Our target is an ACT domain-containing protein from Acidithiobacillus, possibly just one domain of it, with this sequence: MDSLDCDALPEQIITLIVRDEPGTLFLISSVFSNRGISMRSIHLHEEPVLRHGLSCTRLVIRFFGEDGRKKIISRLLSRLDCVIESSVSG

We start from an antibody Fv with these heavy and light variable domains: VH: QVQLVQSGAEVKKPGSSVKVSCKASGGTFNTYSVSWVRQAPGQGLEWMGRIYPLISMANYAQKFQGRVTITADKSTSTAYMELSSLRSEDTAVYYCARGDKDEESPIYTGGLVVWGQGTAVTVSS VL: DIQMTQSPSSLSASVGDRVTITCRASQSIYKGLSWYQQKPGKAPKLLIYAASSLQSGVPSRFSGSGSGTDFTLTITSLQPEDFATYYCQQVDKFPYTFGQGTKVEIK

The predicted pose of the binder on its target:
Amino acid sequence: MDSLDCDALPEQIITLIVRDEPGTLFLISSVFSNRGISMRSIHLHEEPVLRHGLSCTRLVIRFFGEDGRKKIISRLLSRLDCVIESSVSG
Amino acid sequence: QVQLVQSGAEVKKPGSSVKVSCKASGGTFNTYSVSWVRQAPGQGLEWMGRIYPLISMANYAQKFQGRVTITADKSTSTAYMELSSLRSEDTAVYYCARGDKDEESPIYTGGLVVWGQGTAVTVSS
Amino acid sequence: DIQMTQSPSSLSASVGDRVTITCRASQSIYKGLSWYQQKPGKAPKLLIYAASSLQSGVPSRFSGSGSGTDFTLTITSLQPEDFATYYCQQVDKFPYTFGQGTKVEIK
């Protein structure tokens, strides 16, 4: 019922394909935390996804922010070596 | 074009510690994990652990838990590996290594593309 | 930990020979395998990533194949600079273990 913090900004969705290794979620969440962004949700899909022959995990992340902010976050996430793909199509 | 330069050779006594440095230049430091790999004389490669400098998170192979500490200094783009309670069987060349994405290898697949030159550590009384 | 077993431990070959080296994982690593070449006194050099992809700058006489648990590195026409020790490494599941190595020597 209380929507004051969220109403001014659109909901953004980023989908990642990542390597399944210790600390991957911590790395990804740190990118958001360093920018002062609270994630609304993180959904980790149990079914492995193969990319380039590697066993990977799909993550879906929701947060409030402008399109420019999503673009910046997606770029920062793509620089992490554990991130194979991001939803921002190149 | 990232390069990894390691500190020089060391001679140590049993029971002491050694700290090897690995300085990165010419590329991104914080967002790539740095792995440490050692090689005893005449032996194969042994993966020890890695650090993710962005968040100072290190993970170790079970064999080295409790004796190895891997750290990073983002301001100098330098990773460190410290091995304590040294024994003669710790005599080895210690390498740092990491992946790299570039125009010809645009996806990081876990391969260690860039290696330091190695640091010989000799443990003897 | 995933154990990586290479075969053979060593081999002797002549320039021009076709050489094959195998690597077996103790459980499926899909295609999460790298191959390295190491010459005495030097750091290892990445040859193949993702089981079959050739690293930039590596001669095309090197090739890799396999998936799951069984992998092969092939050198189709051995050159003088190819006498070295070769290592596989699985990169699918932490910790990222190496095979014990295969030494390729001049006959």
């Amino acid at each position: 019922m209380d929507s004051l913090d969220c109403d001014a900004l659109p909901e953004q969705i980023i989908t990642l394909i990542v390597r399944d290794e210790p600390g991957t979620l911590f790395l990804i969440s740190s990118v958001f935390s360093n920018r002062g962004i609270s994630m609304r949700s993180i959904h980790l899909h149990e079914e492995p996804v193969l990319r380039h022959g590697l066993s990977c995990t799909r993550l879906v992340i929701r947060f409030f922010g402008e399109d420019g902010r999503k673009k910046i976050i997606s770029r920062l996430l793509s620089r992490l070596d554990c991130v194979i793909e991001s939803s921002v199509s190149g | 074009q990232v390069q990894l330069v390691q500190s020089g050779a060391e001679v140590k006594k049993p029971g002491s510690s050694v700290k090897v440095s690995c300085k990165a230049s010419g590329g991104t430091f914080n967002t790539y994990s740095v792995s440490w790999v050692r090689q005893a004389p005449g032996q194969g490669l042994e993966w020890m652990g890695r650090i993710y400098p962005l968040i100072s998170m290190a993970n170790y192979a079970q064999k080295f838990q409790g004796r190895v500490t891997i750290t990073a200094d983002k301001s100098t783009s330098t990773a460190y590996m410290e091995l304590s309670s040294l024994r003669s069987e710790d005599t080895a060349v210690y390498y740092c290594a990491r992946g790299d994405k570039d125009e010809e290898s645009p996806i990081y697949t876990g391969g260690l593309v860039v290696w330091g030159q190695g640091t010989a550590v000799t443990v003897s009384s | 930990d995933i154990q990586m077993t290479q075969s053979p431990s060593s081999l002797s070959a002549s320039v021009g020979d076709r050489v094959t080296i195998t690597c077996r994982a103790s459980q499926s690593i899909y295609k999460g395998l790298s191959w390295y070449q190491q010459k005495p006194g030097k750091a290892p050099k990445l040859l193949i990533y993702a089981a079959s992809s050739l690293q930039s700058g590596v001669p095309s006489r090197f090739s890799g194949s396999g998936s799951g648990t069984d992998f092969t590195l092939t050198i189709t026409s051995l050159q003088p600079e190819d006498f070295a020790t070769y290592y596989c490494q699985q990169v699918d599941k932490f910790p990222y273990t190496f095979g014990q190595g295969t030494k390729v020597e001049i006959k």

Numbering runs sequentially along each chain and follows no antibody scheme. Every structure here is a model, and every statement about binding comes from a computed assessment of the interface, with nothing measured.

On the target, the site takes in a loop bearing Arg19, Glu21, Pro22 and Gly23, followed by a helix with Phe26 and Leu27. It also includes the stretch from Leu50 to Ser55, and a segment running from helical Ser78 and Arg79, through Leu80 and Asp81, into a strand at Val83 and Ile84. In each round we change the best design so far, the incumbent, and compare the result with it.

## Round 1: heavy-chain Y52V

We begin in CDR-H2, where Tyr52 rests against the target's Leu27. The predicted binding call for Y52V is essentially no change, so the starting design remains the incumbent. Valine still reaches Leu27, which suggests that this contact does not need an aromatic ring.

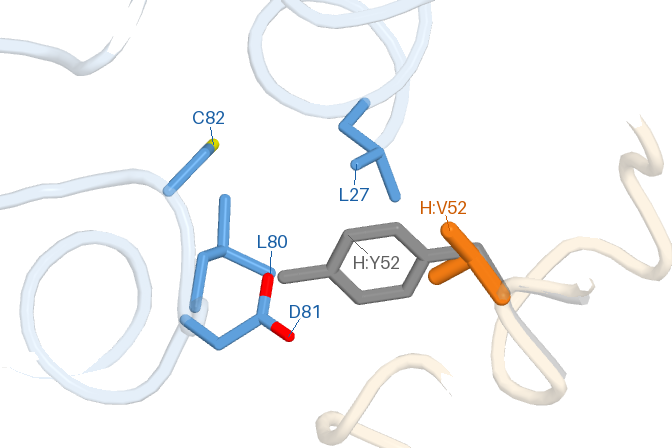
Heavy-chain Y52V near the target's Leu27 and Asp81, with the old side chain gray, the new one orange and target residues blue. Each close-up shows one of several predicted models, with close polar atoms joined by dashes; the text follows the consensus of the predictions, so the two can differ.

## Round 2: heavy-chain Y52Q/G110F

Tyr52 again starts against the target's Leu27, while Gly110, in CDR-H3, only grazes its Arg19. We look at Y52Q/G110F, and the prediction is greatly enhanced binding. Both changes carry forward.

Gln52 keeps the Leu27 contact, Phe110 lies against the target's Arg19, Leu54 and Ile84, and heavy-chain Met57 picks up Pro22. The ring plausibly covers greasy surface that glycine left open, although the two changes share the credit.

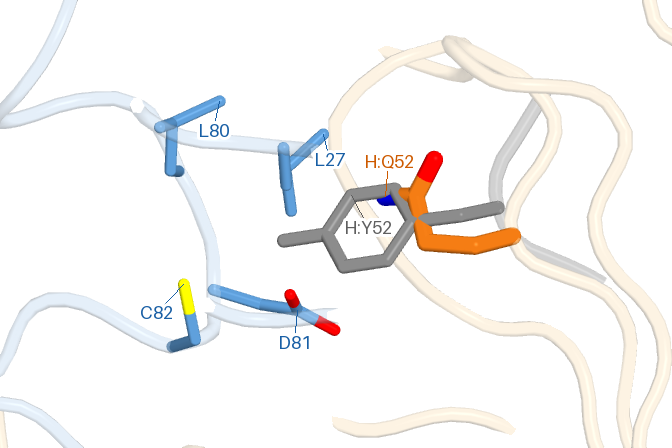
Heavy-chain Y52Q beside the target's Leu27, Leu80 and Asp81.

## Round 3: heavy-chain R50Y/P106V

Arg50, in CDR-H2, forms a salt bridge with the target's Glu21 and a hydrogen bond to its Pro22 backbone. Pro106, in CDR-H3, has no consistent partner. Here is the call for R50Y/P106V: predicted binding is down, and the incumbent stays.

Tyr50 preserves the hydrogen bond but cannot supply the charge. Val106 merely brushes the target's His52, and heavy-chain Asn59 gains contact with Pro22. The missing salt bridge is a likely cost, though replacing proline may also loosen the loop.

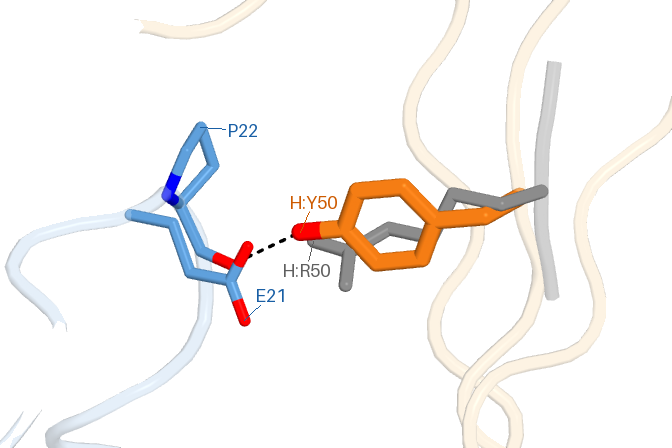
Heavy-chain R50Y with the target's Glu21 and Pro22.

## Round 4: heavy-chain P106R and light-chain Y96M

Heavy-chain Pro106 has no regular contact, whereas light-chain Tyr96, in CDR-L3, leans on the target's Arg19 and hydrogen-bonds to Glu21. Against the target, P106R/Y96M is predicted to be a large regression from the incumbent, and we drop it.

Arg106 finds a hydrogen bond to the target's Ser78, but Met96 hardly reaches Arg19 or Glu21. Losing tyrosine's ring and hydroxyl beside those charged residues could explain the result, and the arginine may contribute too.

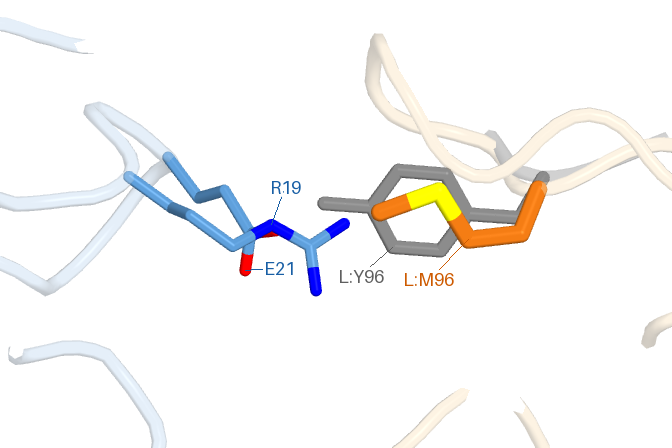
Light-chain Y96M with the target's Arg19 and Glu21.

## Round 5: heavy-chain T31D and light-chain A50Y

Heavy-chain Thr31, in CDR-H1, touches the target's Arg79 and Leu80, hydrogen-bonds to the Arg79 backbone, and pairs backbone to backbone with Asp81. Light-chain Ala50, in CDR-L2, meets the target's Leu54. When T31D/A50Y is applied, binding is expected to weaken sharply, so neither change stays.

Asp31 gains a salt bridge to Arg79 and keeps the Asp81 pairing, but loses Leu80 and the bond to Arg79's backbone. Tyr50 touches the target's His52 as well as Leu54. Perhaps threonine's close fit matters more than a salt bridge, or perhaps tyrosine crowds its neighbours.

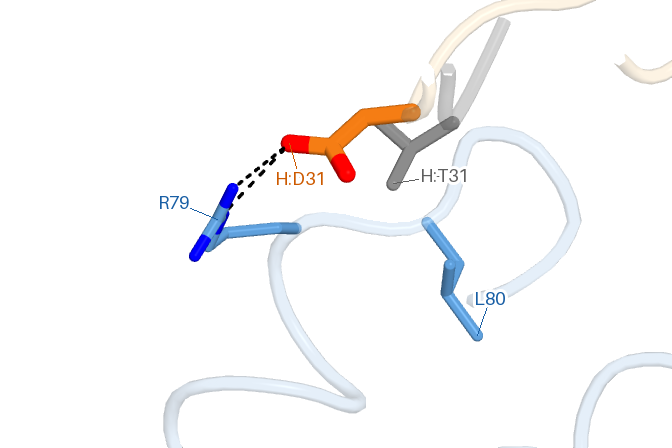
Heavy-chain T31D beside the target's Arg79 and Leu80.

## Round 6: heavy-chain K101W

Lys101, in CDR-H3, hydrogen-bonds to the target backbone at Ser78, Leu80 and Val83. The predicted binding call for K101W is a large loss, and the incumbent stands.

Tryptophan only skims Ser78 and Val83. Heavy-chain Tyr32 also loses the target's Asp81, and Met57 loses Pro22. Backbone carbonyls at the end of a helix suit lysine's compact, positive tip, and a rigid indole probably cannot serve them in the same way.

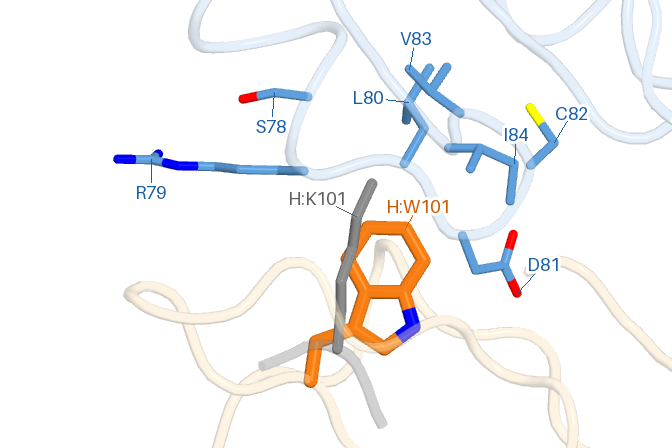
Heavy-chain K101W beside the target segment from Ser78 to Ile84.

## Round 7: heavy-chain R50Y and light-chain F94Y

Heavy-chain Arg50 holds the target's Glu21 and Pro22 backbone, and light-chain Phe94, in CDR-L3, sits against that same proline. We look at R50Y/F94Y, and the prediction is greatly reduced binding. The pair is set aside.

The modelled antibody now adopts a different pose, with Tyr50 just grazing the target's Arg58 and Tyr94 lacking a stable partner. Altering both residues around Pro22 may remove an anchor. Both designs containing R50Y fall behind, but neither tests it alone.

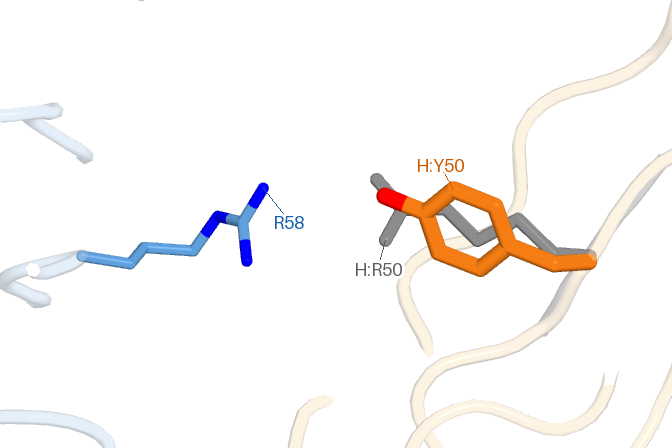
Heavy-chain R50Y near the target's Arg58, with the old binder laid onto the new pose.

## Round 8: heavy-chain L54R

The heavy chain's own Leu54, in CDR-H2, contacts the target's Leu27. Here is the call for L54R: predicted binding is down, so we keep leucine.

Arginine retains Leu27, reaches the target's Val31 and hydrogen-bonds to its Ser30. The added contacts do not explain the decline. One possibility is the cost of drawing a charge out of water onto a largely hydrophobic helix face.

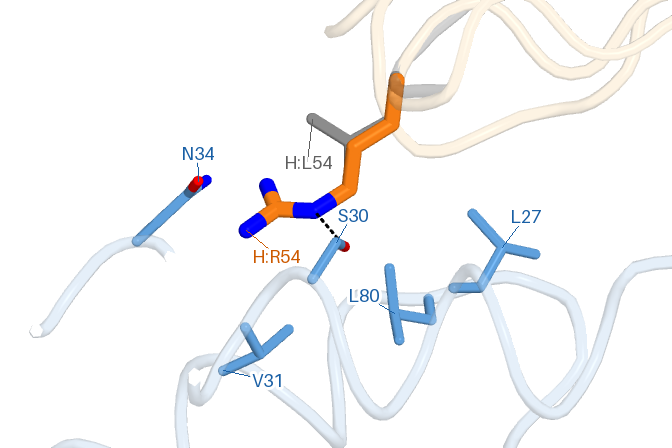
Heavy-chain L54R with the target's Leu27, Ser30 and Val31.

## Round 9: heavy-chain Y32F and light-chain K31L

Heavy-chain Tyr32, in CDR-H1, lies against the target's Asp81. Light-chain Lys31, in CDR-L1, touches the target's Gly53 and shares a backbone hydrogen bond with it. Y32F/K31L comes out as a predicted regression from the incumbent and goes no further.

Phe32 and Leu31 still touch those partners, but the Gly53 hydrogen bond disappears, and heavy-chain Thr31 no longer nestles against Arg79. Leucine can make the same backbone bond as lysine, so its loss hints at a shifted loop.

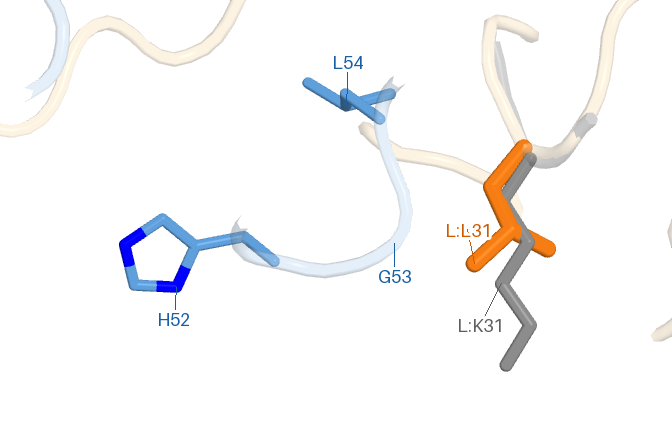
Light-chain K31L beside the target's His52, Gly53 and Leu54.

## Round 10: heavy-chain M57N

Met57, in CDR-H2, covers the target's Pro22 and Gly23. When M57N is applied, binding is expected to strengthen, and this becomes the incumbent.

Asparagine itself makes only faint contact with those residues. But heavy-chain Gln52 now trades its Leu27 contact for a hydrogen bond to the Pro22 backbone. The benefit may be indirect, with a shorter, polar neighbour letting glutamine reach the target loop.

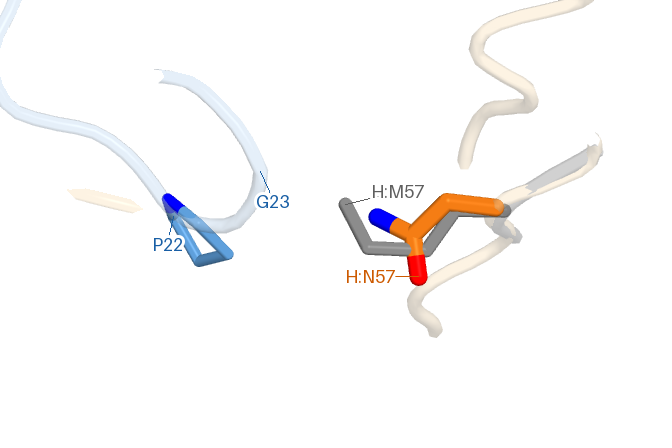
Heavy-chain M57N beside the target's Pro22 and Gly23.

## Round 11: heavy-chain Y108W and light-chain Y30R

Heavy-chain Tyr108, in CDR-H3, lightly brushes the target's Ile84. Light-chain Tyr30, in CDR-L1, spans the target's Leu50 and Ser55. The predicted binding call for Y108W/Y30R is a large loss, leaving the incumbent in place.

Trp108 settles against Ile84, while Arg30 keeps only Leu50. Heavy-chain Phe110 exchanges Arg19 for His52, light-chain Ala50 also meets His52, and heavy-chain Gln52 touches Leu27. Tryptophan may displace its loop, or arginine may cover the target strands less well than a ring.

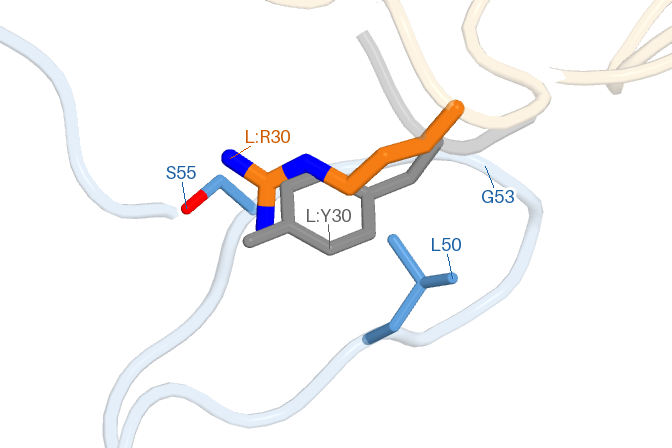
Light-chain Y30R with the target's Leu50, Gly53 and Ser55.

## Round 12: heavy-chain Y32F/G111A

Tyr32 rests against the target's Asp81, and Gly111, in CDR-H3, makes no lasting contact. We look at Y32F/G111A, and the prediction is enhanced binding. Both changes join the incumbent.

Phe32 keeps Asp81, Ala111 stays clear of the target, and heavy-chain Gln52 regains Leu27. The contacts explain little, though alanine might stiffen the loop. Y32F also appears in round 9's decline, with a different companion and background, so its own effect remains unresolved.

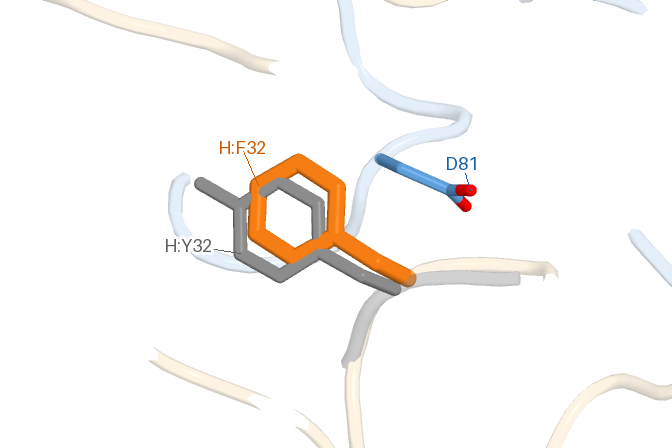
Heavy-chain Y32F beside the target's Asp81.

## Round 13: heavy-chain Q52Y/F110G

These changes restore the starting residues. Going in, Gln52 bonds to the target's Pro22 backbone and touches Leu27, while Phe110 covers its Arg19, Leu54 and Ile84. Here is the call for Q52Y/F110G: predicted binding is far down, and the incumbent holds.

Tyr52 touches Leu27 and hydrogen-bonds to Asp81, but Gly110 scarcely meets Arg19. CDR-H3 rearranges: Tyr108 and Thr109 gain contacts, while Pro106 loses the target's Ile84, Ile107 loses its Leu54, and Thr109 loses the bond to the Asp81 backbone. This supports round 2 and suggests the pair helps organise the interface, without separating their roles.

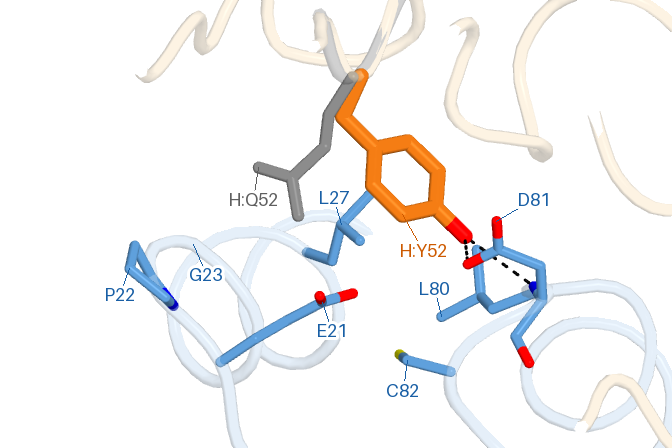
Heavy-chain Q52Y among the target's Pro22, Leu27 and Asp81.

## Round 14: heavy-chain T109R

Thr109, in CDR-H3, uses its backbone to hydrogen-bond to the target's Arg19. It also touches Asp81 and bonds to that residue's backbone. T109R is predicted to be a large regression from the incumbent, so threonine stays.

Arginine bonds to the target backbone at Asp81 and Val83, but the Arg19 bond goes, and heavy-chain Lys101 loses its bonds to Leu80 and Val83. The new positive side chain probably competes with lysine for the same stretch of backbone.

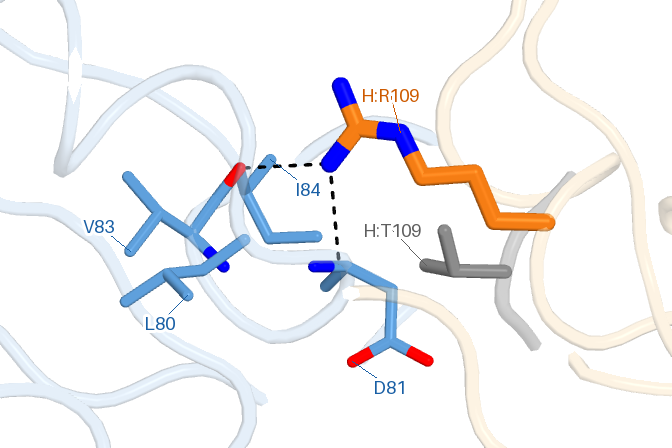
Heavy-chain T109R with the target's Leu80, Asp81 and Val83.

## Round 15: heavy-chain I55V

Ile55, in CDR-H2, sits against the target's Phe26 and Leu27. When I55V is applied, predicted binding stays about the same, and we retain the incumbent. Valine keeps both contacts, and heavy-chain Asn57 gains Phe26. Either branched hydrophobic side chain seems sufficient here.

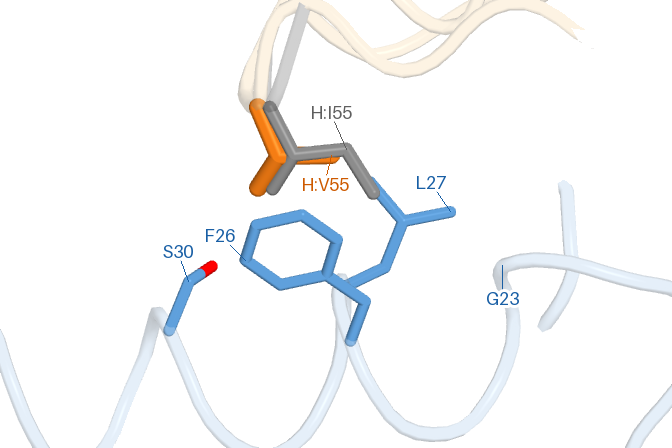
Heavy-chain I55V against the target's Phe26 and Leu27.

## Round 16: heavy-chain I107N and light-chain D92G

Heavy-chain Ile107, in CDR-H3, contacts the target's His52 and Leu54. Light-chain Asp92, in CDR-L3, just brushes its Ser55. The predicted binding call for I107N/D92G is a loss, and neither change is kept.

Asn107 leaves both partners and only grazes the target's Asp81, while Gly92 has no consistent contact. Heavy-chain Pro106 loses Ile84, Thr109 loses its Arg19 bond, and light-chain Ala50 loses Leu54. Removing hydrophobic support may unsettle CDR-H3, though the new glycine could also matter.

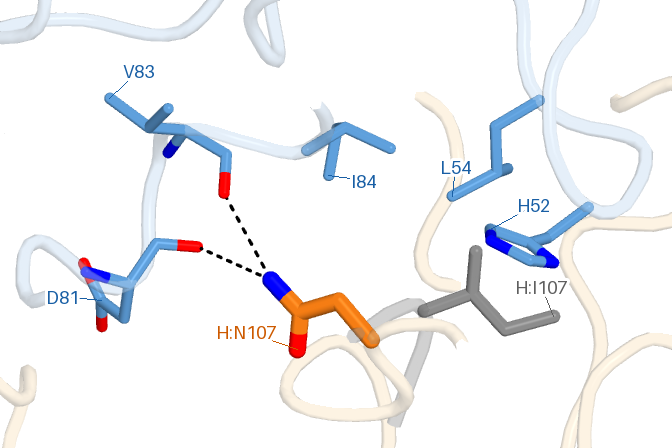
Heavy-chain I107N near the target's His52, Leu54 and Asp81.

## What this target wants

The best design comes from round 12 and carries heavy-chain Y32F/Y52Q/M57N/G110F/G111A, with the light chain unchanged. Its modelled interface is confident, and it is predicted to bind far better than the start: VH: QVQLVQSGAEVKKPGSSVKVSCKASGGTFNTFSVSWVRQAPGQGLEWMGRIQPLISNANYAQKFQGRVTITADKSTSTAYMELSSLRSEDTAVYYCARGDKDEESPIYTFALVVWGQGTAVTVSS VL: DIQMTQSPSSLSASVGDRVTITCRASQSIYKGLSWYQQKPGKAPKLLIYAASSLQSGVPSRFSGSGSGTDFTLTITSLQPEDFATYYCQQVDKFPYTFGQGTKVEIK

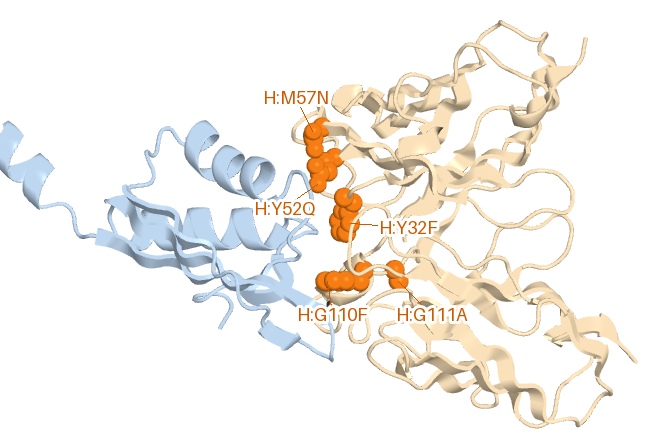
The whole final complex, with the target pale blue, the binder pale orange and side chains that differ from the start as orange spheres.

The predictions favor precise polar contacts around the target's Ser78 to Val83. On the heavy chain, that means Lys101 for the backbone carbonyls, small hydroxyl-bearing residues at 31 and 109, and Ser33 bonding to Asp81. Around the target's Glu21 and Pro22, they favor positive heavy-chain Arg50, the amides Gln52 and Asn57, and aromatic light-chain Phe94 and Tyr96.

Hydrophobic cover is favored elsewhere. Heavy-chain Phe110, Ile107 and Pro106 together cover the patch around the target's Leu54 and Ile84, and light-chain Tyr30 covers its Leu50. The target's Phe26 and Leu27 suit leucine at heavy-chain 54 and isoleucine or valine at 55. Heavy-chain Phe32 and Ala111 are supported as a pair, and many of these other preferences also rest on paired changes.

The clearest things to avoid, according to the single changes, are tryptophan at heavy-chain 101 and arginine at heavy-chain 54 or 109. More broadly, the predictions favor preserving the existing hydrogen-bond network over adding a contact that disturbs it.